# Reshaping a minibinder for a fungal WD40 repeat-like protein

A binder at this site faces a mixed surface: backbone groups that need hydrogen-bond partners, hydrophobic side chains, and charged residues that are costly to strip of water. The target is a WD40 repeat-like protein from *Suillus luteus*, possibly a single domain of it.

Target sequence: MPIKEMRGHTYDVRGVVHLPGGRRIVTCSWDGSLRLWDLESGAQIGEDWRDDEAKKAGVNNMALSPNGKTVVSGCWDGKVKLWDVKTGKVIQRWTGHTDVVTSVCWSADGDRVVSGSTDGTARVWNAKTGETILEIINQDRARVCVHGEILAR

Starting 71-residue minibinder: MSERTTPTIQVPIRFGPYKAVLTANRVERDGRTFYRVVLAVYDPETNETTLYYFEAKDLEEALEKAREILR

Backbone model:
């Protein structure tokens, strides 16, 4: 099978998630967008996913919820954002971090999200309400991002 | 059922001046296993990212193809 090339992002792509079925992906970039792609055609599906409230904020990382319907992203504006995969729209913006959000991951049951930030903290969020359950200070952000499975039980 | 997928594997790759991320989604179809692989390559000279999509029989082949693209 020939290699397919897909272009559109104008900065680093920081994450790629494969949607259920494995035929579509979502990408996120420091260019401030997420994009949905069809792997068979190599084409972008629909418009870029952008947060109108943060038009110049890069996207640092993302994770797909266990049910495959929601993407969580960490952004340069200090927010953790939930995106509806079907519509490409921001459905929630969670505040609390005071600097760039560098990493995000879901718990295995989809009930919680963990985020890490250059503000020196990690946060555990209730995924339904966006409320902070726990704030961890002086955490090694690289460990949380790389070992997101610790919270996926 | 003709096709099953498992959680995505992500591998960051550094190669010379380029930054790349490889992701692979394991697919089981008709008793066979293969990987759907996306390699994202950022070129700092152009400020563009190219996404390369290919299939591989195993992760060793995926990494070989990624190295060929990054050469």
């Amino acid at each position: 099978m020939p290699i397919k090339e897909m272009r559109g992002h104008t900065y680093d792509v920081r994450g790629v998630v494969h949607l259920p079925g494995g035929r579509r992906i979502v990408t996120c970039s420091w260019d401030g967008s997420l994009r949905l792609w069809d792997l068979e055609s190599g084409a972008q599906i629909g418009e870029d996913w952008r947060d109108d409230e943060a038009k110049k904020a890069g996207v640092n990382n993302m994770a797909l919820s266990p049910n495959g319907k929601t993407v969580v992203s960490g952004c340069w504006d200090g927010k953790v954002k939930l995106w509806d995969v079907k519509t490409g729209k921001v459905i929630q913006r969670w505040t609390g971090h005071t600097d760039v959000v560098t990493s995000v991951c879901w718990s295995a049951d989809g009930d919680r999200v963990v985020s890490g930030s250059t503000d020196g903290t990690a946060r555990v969020w209730n995924a339904k309400t966006g409320e902070t359950i726990l704030e961890i200070i002086n955490q090694d952000r690289a460990r949380v991002c790389v070992h997101g499975e610790i919270l996926a039980r | 059922m003709s096709e099953r997928t498992t959680p995505t594997i992500q591998v960051p790759i550094r190669f010379g001046p380029y930054k790349a991320v490889l992701t692979a989604n394991r697919v089981e179809r008709d008793g066979r296993t293969f990987y759907r692989v996306v390699l994202a390559v950022y070129d700092p000279e152009t400020n563009e990212t190219t996404l390369y999509y290919f299939e591989a029989k195993d992760l060793e082949e995926a990494l070989e193809k990624a190295r060929e693209i990054l050469r």

All structures and effects here were computed, not measured in the lab. Each round altered the current lead, and its substitutions were carried forward only if they improved on it.

## Round 1: T49Y

T49Y, in the binder's fourth strand, had a large negative predicted effect. Threonine had packed against target V13 and hydrogen-bonded to the backbone of target Y11. Tyrosine gave up both interactions to lie along the target's H9–D12 loop and bond to D12. A small hydroxyl-bearing side chain seemed to fit this loop better.

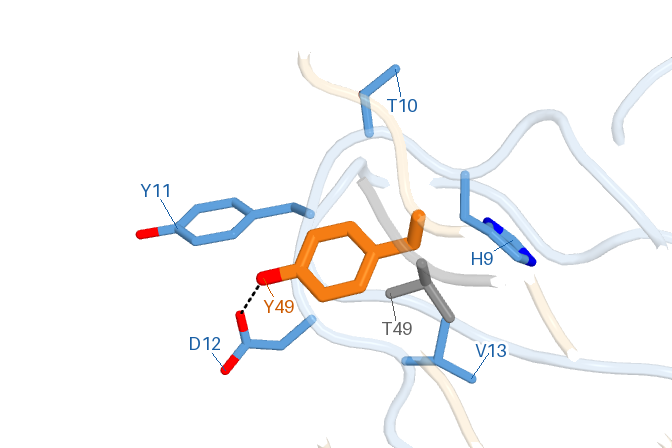
T49Y beside target H9 through V13, with the old side chain gray, the new one orange and target residues blue. Only one of the repeated predictions is pictured each time, with dashes for its possible hydrogen bonds; the description keeps to bonds found in a majority of the models.

## Round 2: T50W

For the neighboring T50W, the predicted effect was negative. Tryptophan still rested against target E5 and R7 but lost threonine's hydrogen bond to R7. Extra bulk was apparently a poor trade for that polar contact.

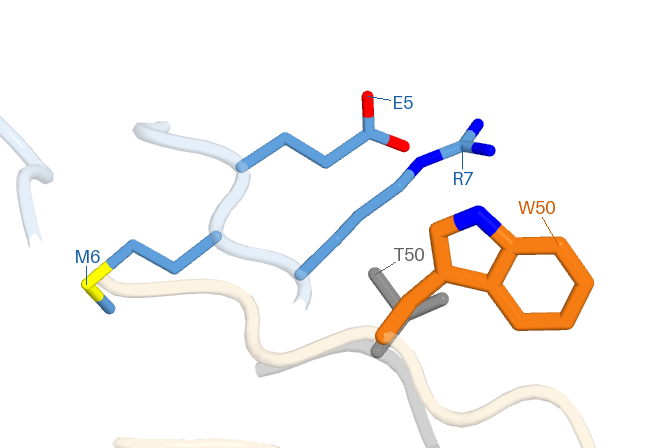
T50W with target E5, M6 and R7.

## Round 3: Q10I+T49W+L51M

Q10I+T49W+L51M came out strongly negative in the prediction. In the first strand, isoleucine could not reproduce glutamine's hydrogen bond to the backbone of target V16. Binder W49 lost the bonds to target H9 and Y11, whereas M51 kept leucine's partners and added target H9 and V13. Position 49 was a plausible culprit after round 1, though the substitutions were not separated.

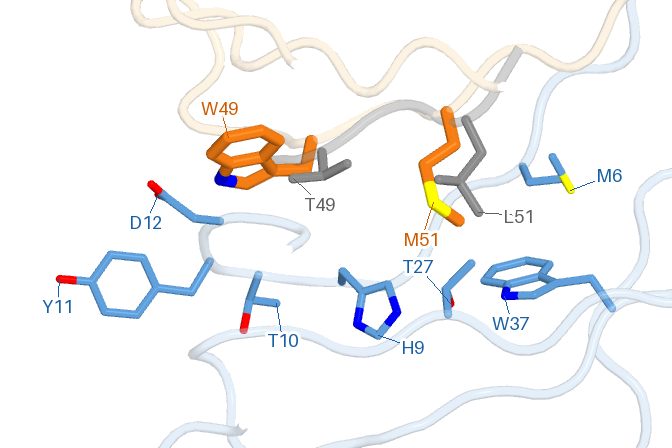
L51M and T49W among target M6, H9, Y11, T27 and W37.

## Round 4: T23L+L51N+Y53F

A large negative predicted effect followed T23L+L51N+Y53F, and the binder could no longer be placed reliably. In the current lead, T23 hydrogen-bonded to target H18, L51 nestled against target M6, T27 and W37, and Y53 lay against target M1, K4 and L39. Polar asparagine probably suited leucine's largely hydrophobic surroundings poorly, but any of the three could have contributed.

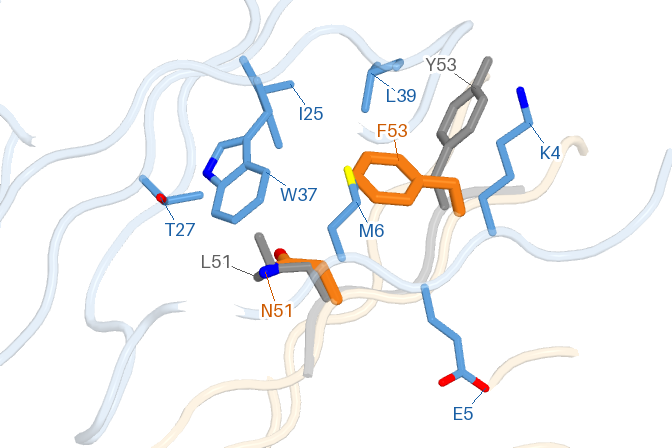
L51N and Y53F superimposed on the current lead's pose, near target K4, M6, W37 and L39.

## Round 5: T5E+Y42R+E55D

The predicted effect of T5E+Y42R+E55D was negative. In the third strand, R42 retained tyrosine's packing against target Y11 and D12 and added a salt bridge to D12. However, the binder's loop residue 5 left target G21, and the shorter D55 only grazed target M1. Those losses may have outweighed the new charge pair.

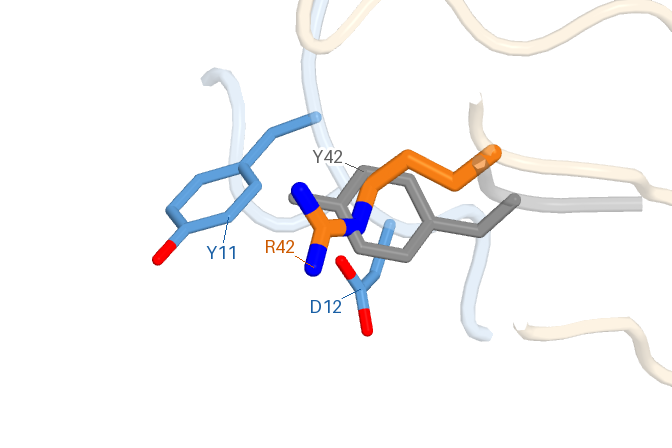
Y42R next to target Y11 and D12.

## Round 6: N25Y

N25Y, in the second strand, left the prediction essentially unchanged. Tyrosine stayed against target H18, reached G21 and G22, and hydrogen-bonded to the G21 backbone, while binder T23 lost its bond to target H18. The wider footprint brought no net benefit.

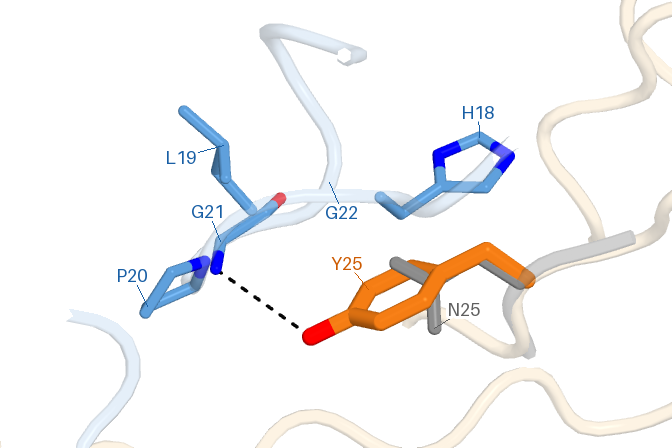
N25Y alongside target H18 through G22.

## Round 7: V21L

V21L, also in the second strand, had a positive predicted effect and became the current lead. Valine had only brushed target V13, whereas the longer leucine packed against target R14, plausibly using the nonpolar part of that residue.

The binder also lost polar contacts from E3, T23 and R36 to target R23, H18 and G21, respectively. These had disappeared in rounds 1, 3 and 5 too, so their loss alone was unlikely to explain those setbacks.

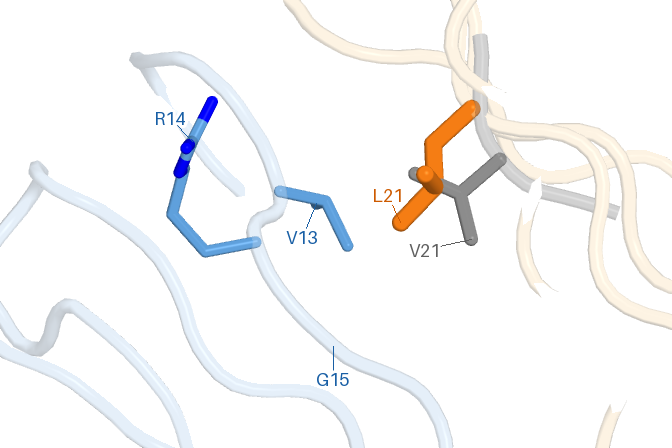
V21L with target V13, R14 and G15.

## Round 8: N47G

The predicted effect of N47G was neutral. This fourth-strand position made only glancing contact around target T10 and Y11, with or without a side chain. Binder E48 also lost its salt bridge to target R7, at no evident cost.

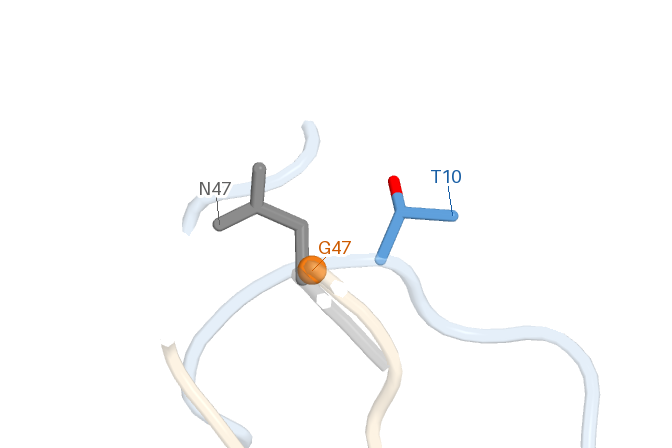
N47G near target T10.

## Round 9: L51W

With L51W, the predicted effect was sharply negative. The backbone hydrogen bond to target M6 survived, but the side chain exchanged target V13 and T27 for I25 and L39. Binder T50 and Y53 lost packing against target R7 and K4, respectively, suggesting that the bulky ring disturbed the strand's seating. Hydrophobicity alone seemed insufficient here.

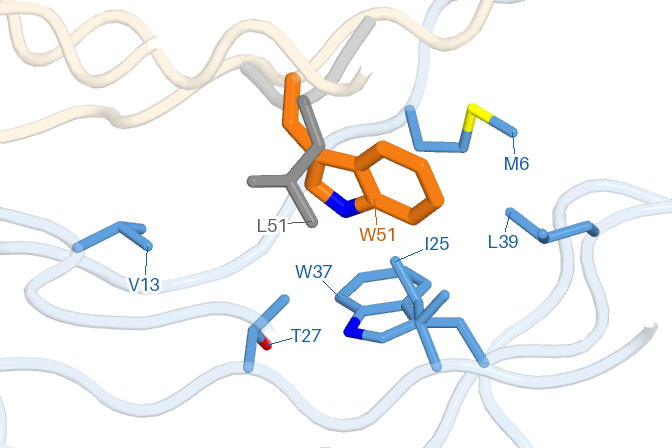
L51W amid target M6, V13, I25, T27, W37 and L39.

## Round 10: E48R+L51N+Y53F

E48R+L51N+Y53F produced a large negative predicted effect, with no dependable model of the complex. Arginine put a positive charge where glutamate had paired with target R7. The other two substitutions repeated those of round 4, casting suspicion on that pair without distinguishing between them.

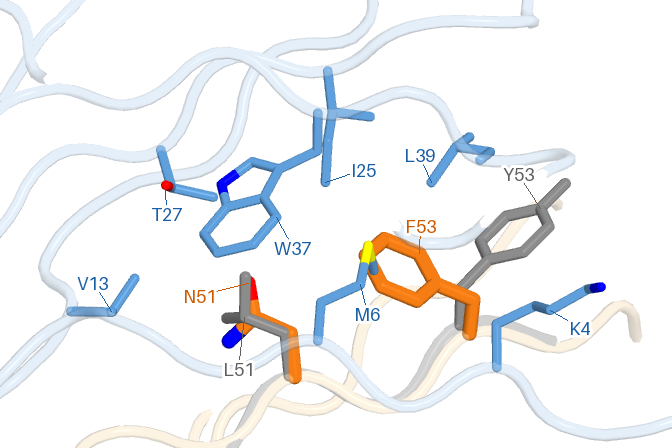
L51N and Y53F overlaid on the current lead's pose, beside target M6, V13, T27, W37 and L39.

## Round 11: K19D+V38A+Y53R

For K19D+V38A+Y53R, the predicted effect was strongly negative, and the binder's placement became uncertain. Each substitution had a possible cost. Aspartate replaced a lysine that had paired with target D12, alanine shortened a side chain touching target V16 and I25, and arginine brought charge to where tyrosine had met the target's hydrophobic M1 and L39.

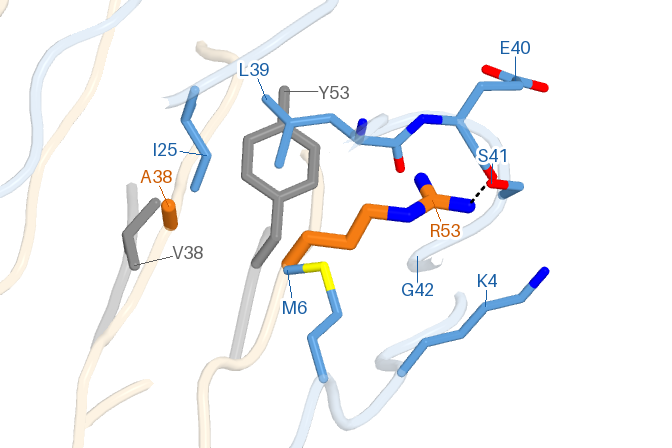
Y53R and V38A with target K4, M6, I25 and L39.

## Round 12: T49N+T50E+L51Y

The prediction for T49N+T50E+L51Y was heavily negative, and no trustworthy bound arrangement emerged. The substitutions removed the threonines bonded to target Y11 and R7 and put another large ring at binder position 51. This echoed rounds 1, 2 and 9, although the blame could not be apportioned.

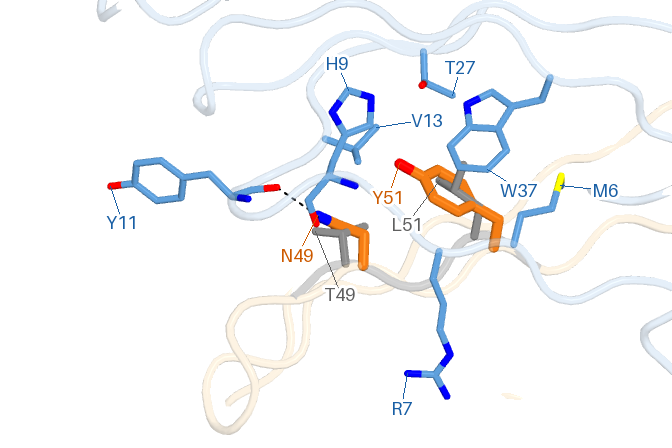
L51Y and T49N near target M6, H9, Y11, V13 and W37.

## Round 13: E48I

E48I made no appreciable predicted difference. Isoleucine replaced the salt bridge to target R7 with packing against the same residue. As in round 8, that charge pair appeared dispensable.

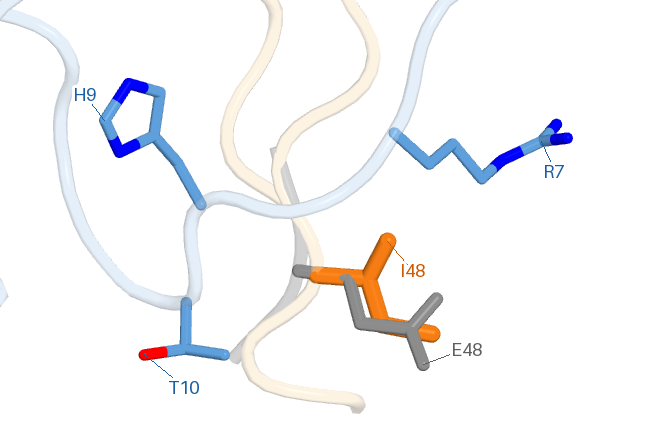
E48I beside target R7, H9 and T10.

## Round 14: E55L

The predicted effect of E55L, in the fourth strand, was positive, and it joined V21L in the current lead. Both glutamate and leucine packed against target M1, so no new partner explained the gain. A nonpolar side chain was probably a better match for methionine.

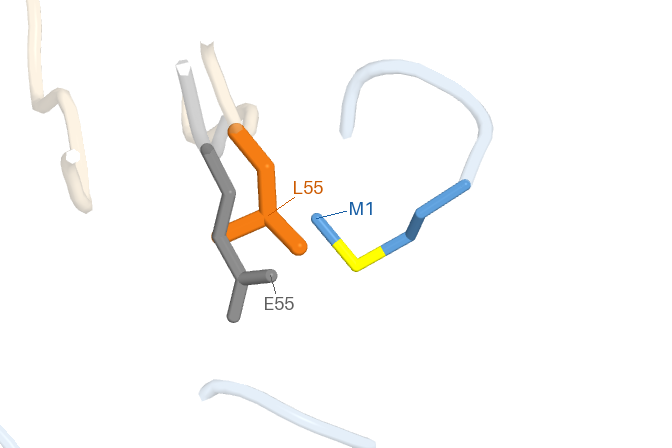
E55L next to target M1.

## Round 15: Y18L+K19R+N25K

Together, the second-strand substitutions Y18L+K19R+N25K had a positive predicted effect, and all were kept. Arginine preserved the salt bridge to target D12 and added packing against it, while binder Y42 gained contact with target T10. Binder position 25 still touched target H18, and position 18 still had no consistent partner. Arginine's broader contact was a plausible cause, but it was never tested alone.

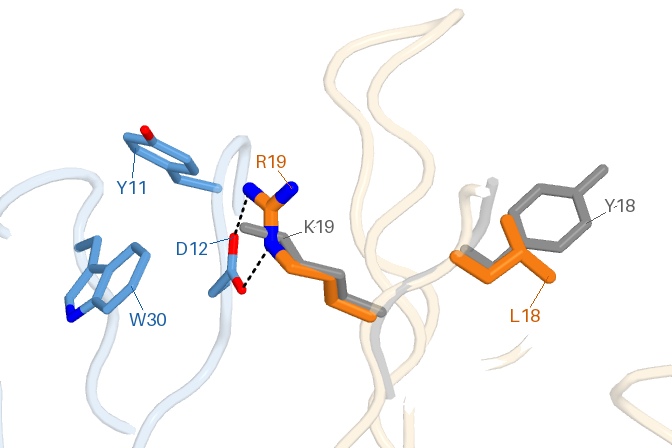
K19R and Y18L with target Y11, D12 and W30.

## Round 16: Q10V

Q10V was about neutral in the prediction and was not retained. In the current lead, glutamine merely skimmed target R14, G15 and V16, and valine made no lasting contact. Binder R19 also lost its packing against target D12, a reason for caution about crediting that contact in round 15.

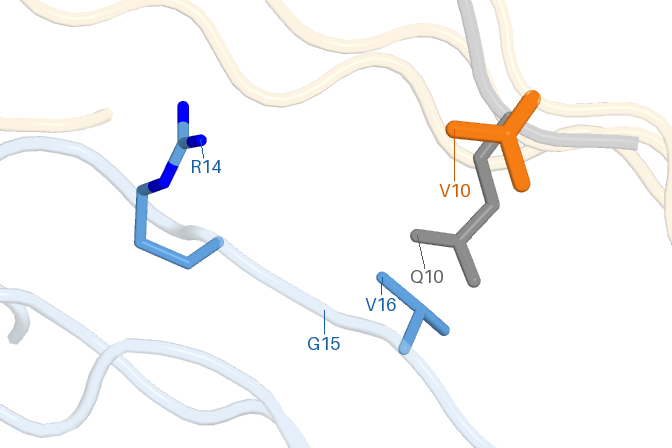
Q10V near target R14, G15 and V16.

## The final design

The best design combined Y18L+K19R+V21L+N25K+E55L. Relative to the start, the predicted effect was strongly positive, and the interface was modelled with confidence.

Final sequence: MSERTTPTIQVPIRFGPLRALLTAKRVERDGRTFYRVVLAVYDPETNETTLYYFLAKDLEEALEKAREILR

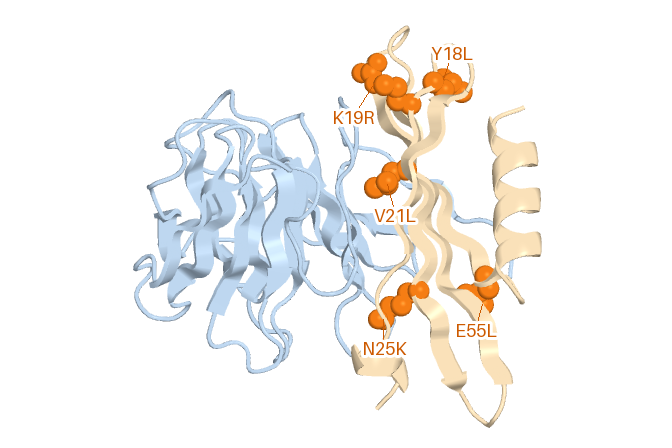
The final complex, with the target pale blue, the binder pale orange and the substituted side chains as orange spheres.

## What this target wants

The predictions favor a binder strand whose positions 49, 51 and 53 form backbone hydrogen bonds with target H9, M6 and K4. Along it, they prefer threonines at 49 and 50 for bonding to the target's Y11 backbone and R7, leucine at 51 against target M6, T27 and W37, and leucine at 55 against target M1. Binder Y53 and V38 are sensible to keep, though neither was varied alone.

On the second strand, they favor leucine at 21 to reach target R14, and the best design keeps a positive charge at 19 opposite target D12. Binder positions 10, 25, 47 and 48 appear more tolerant. The predictions argue against large aromatic rings at 49 through 51 and, less certainly, a polar side chain at 51.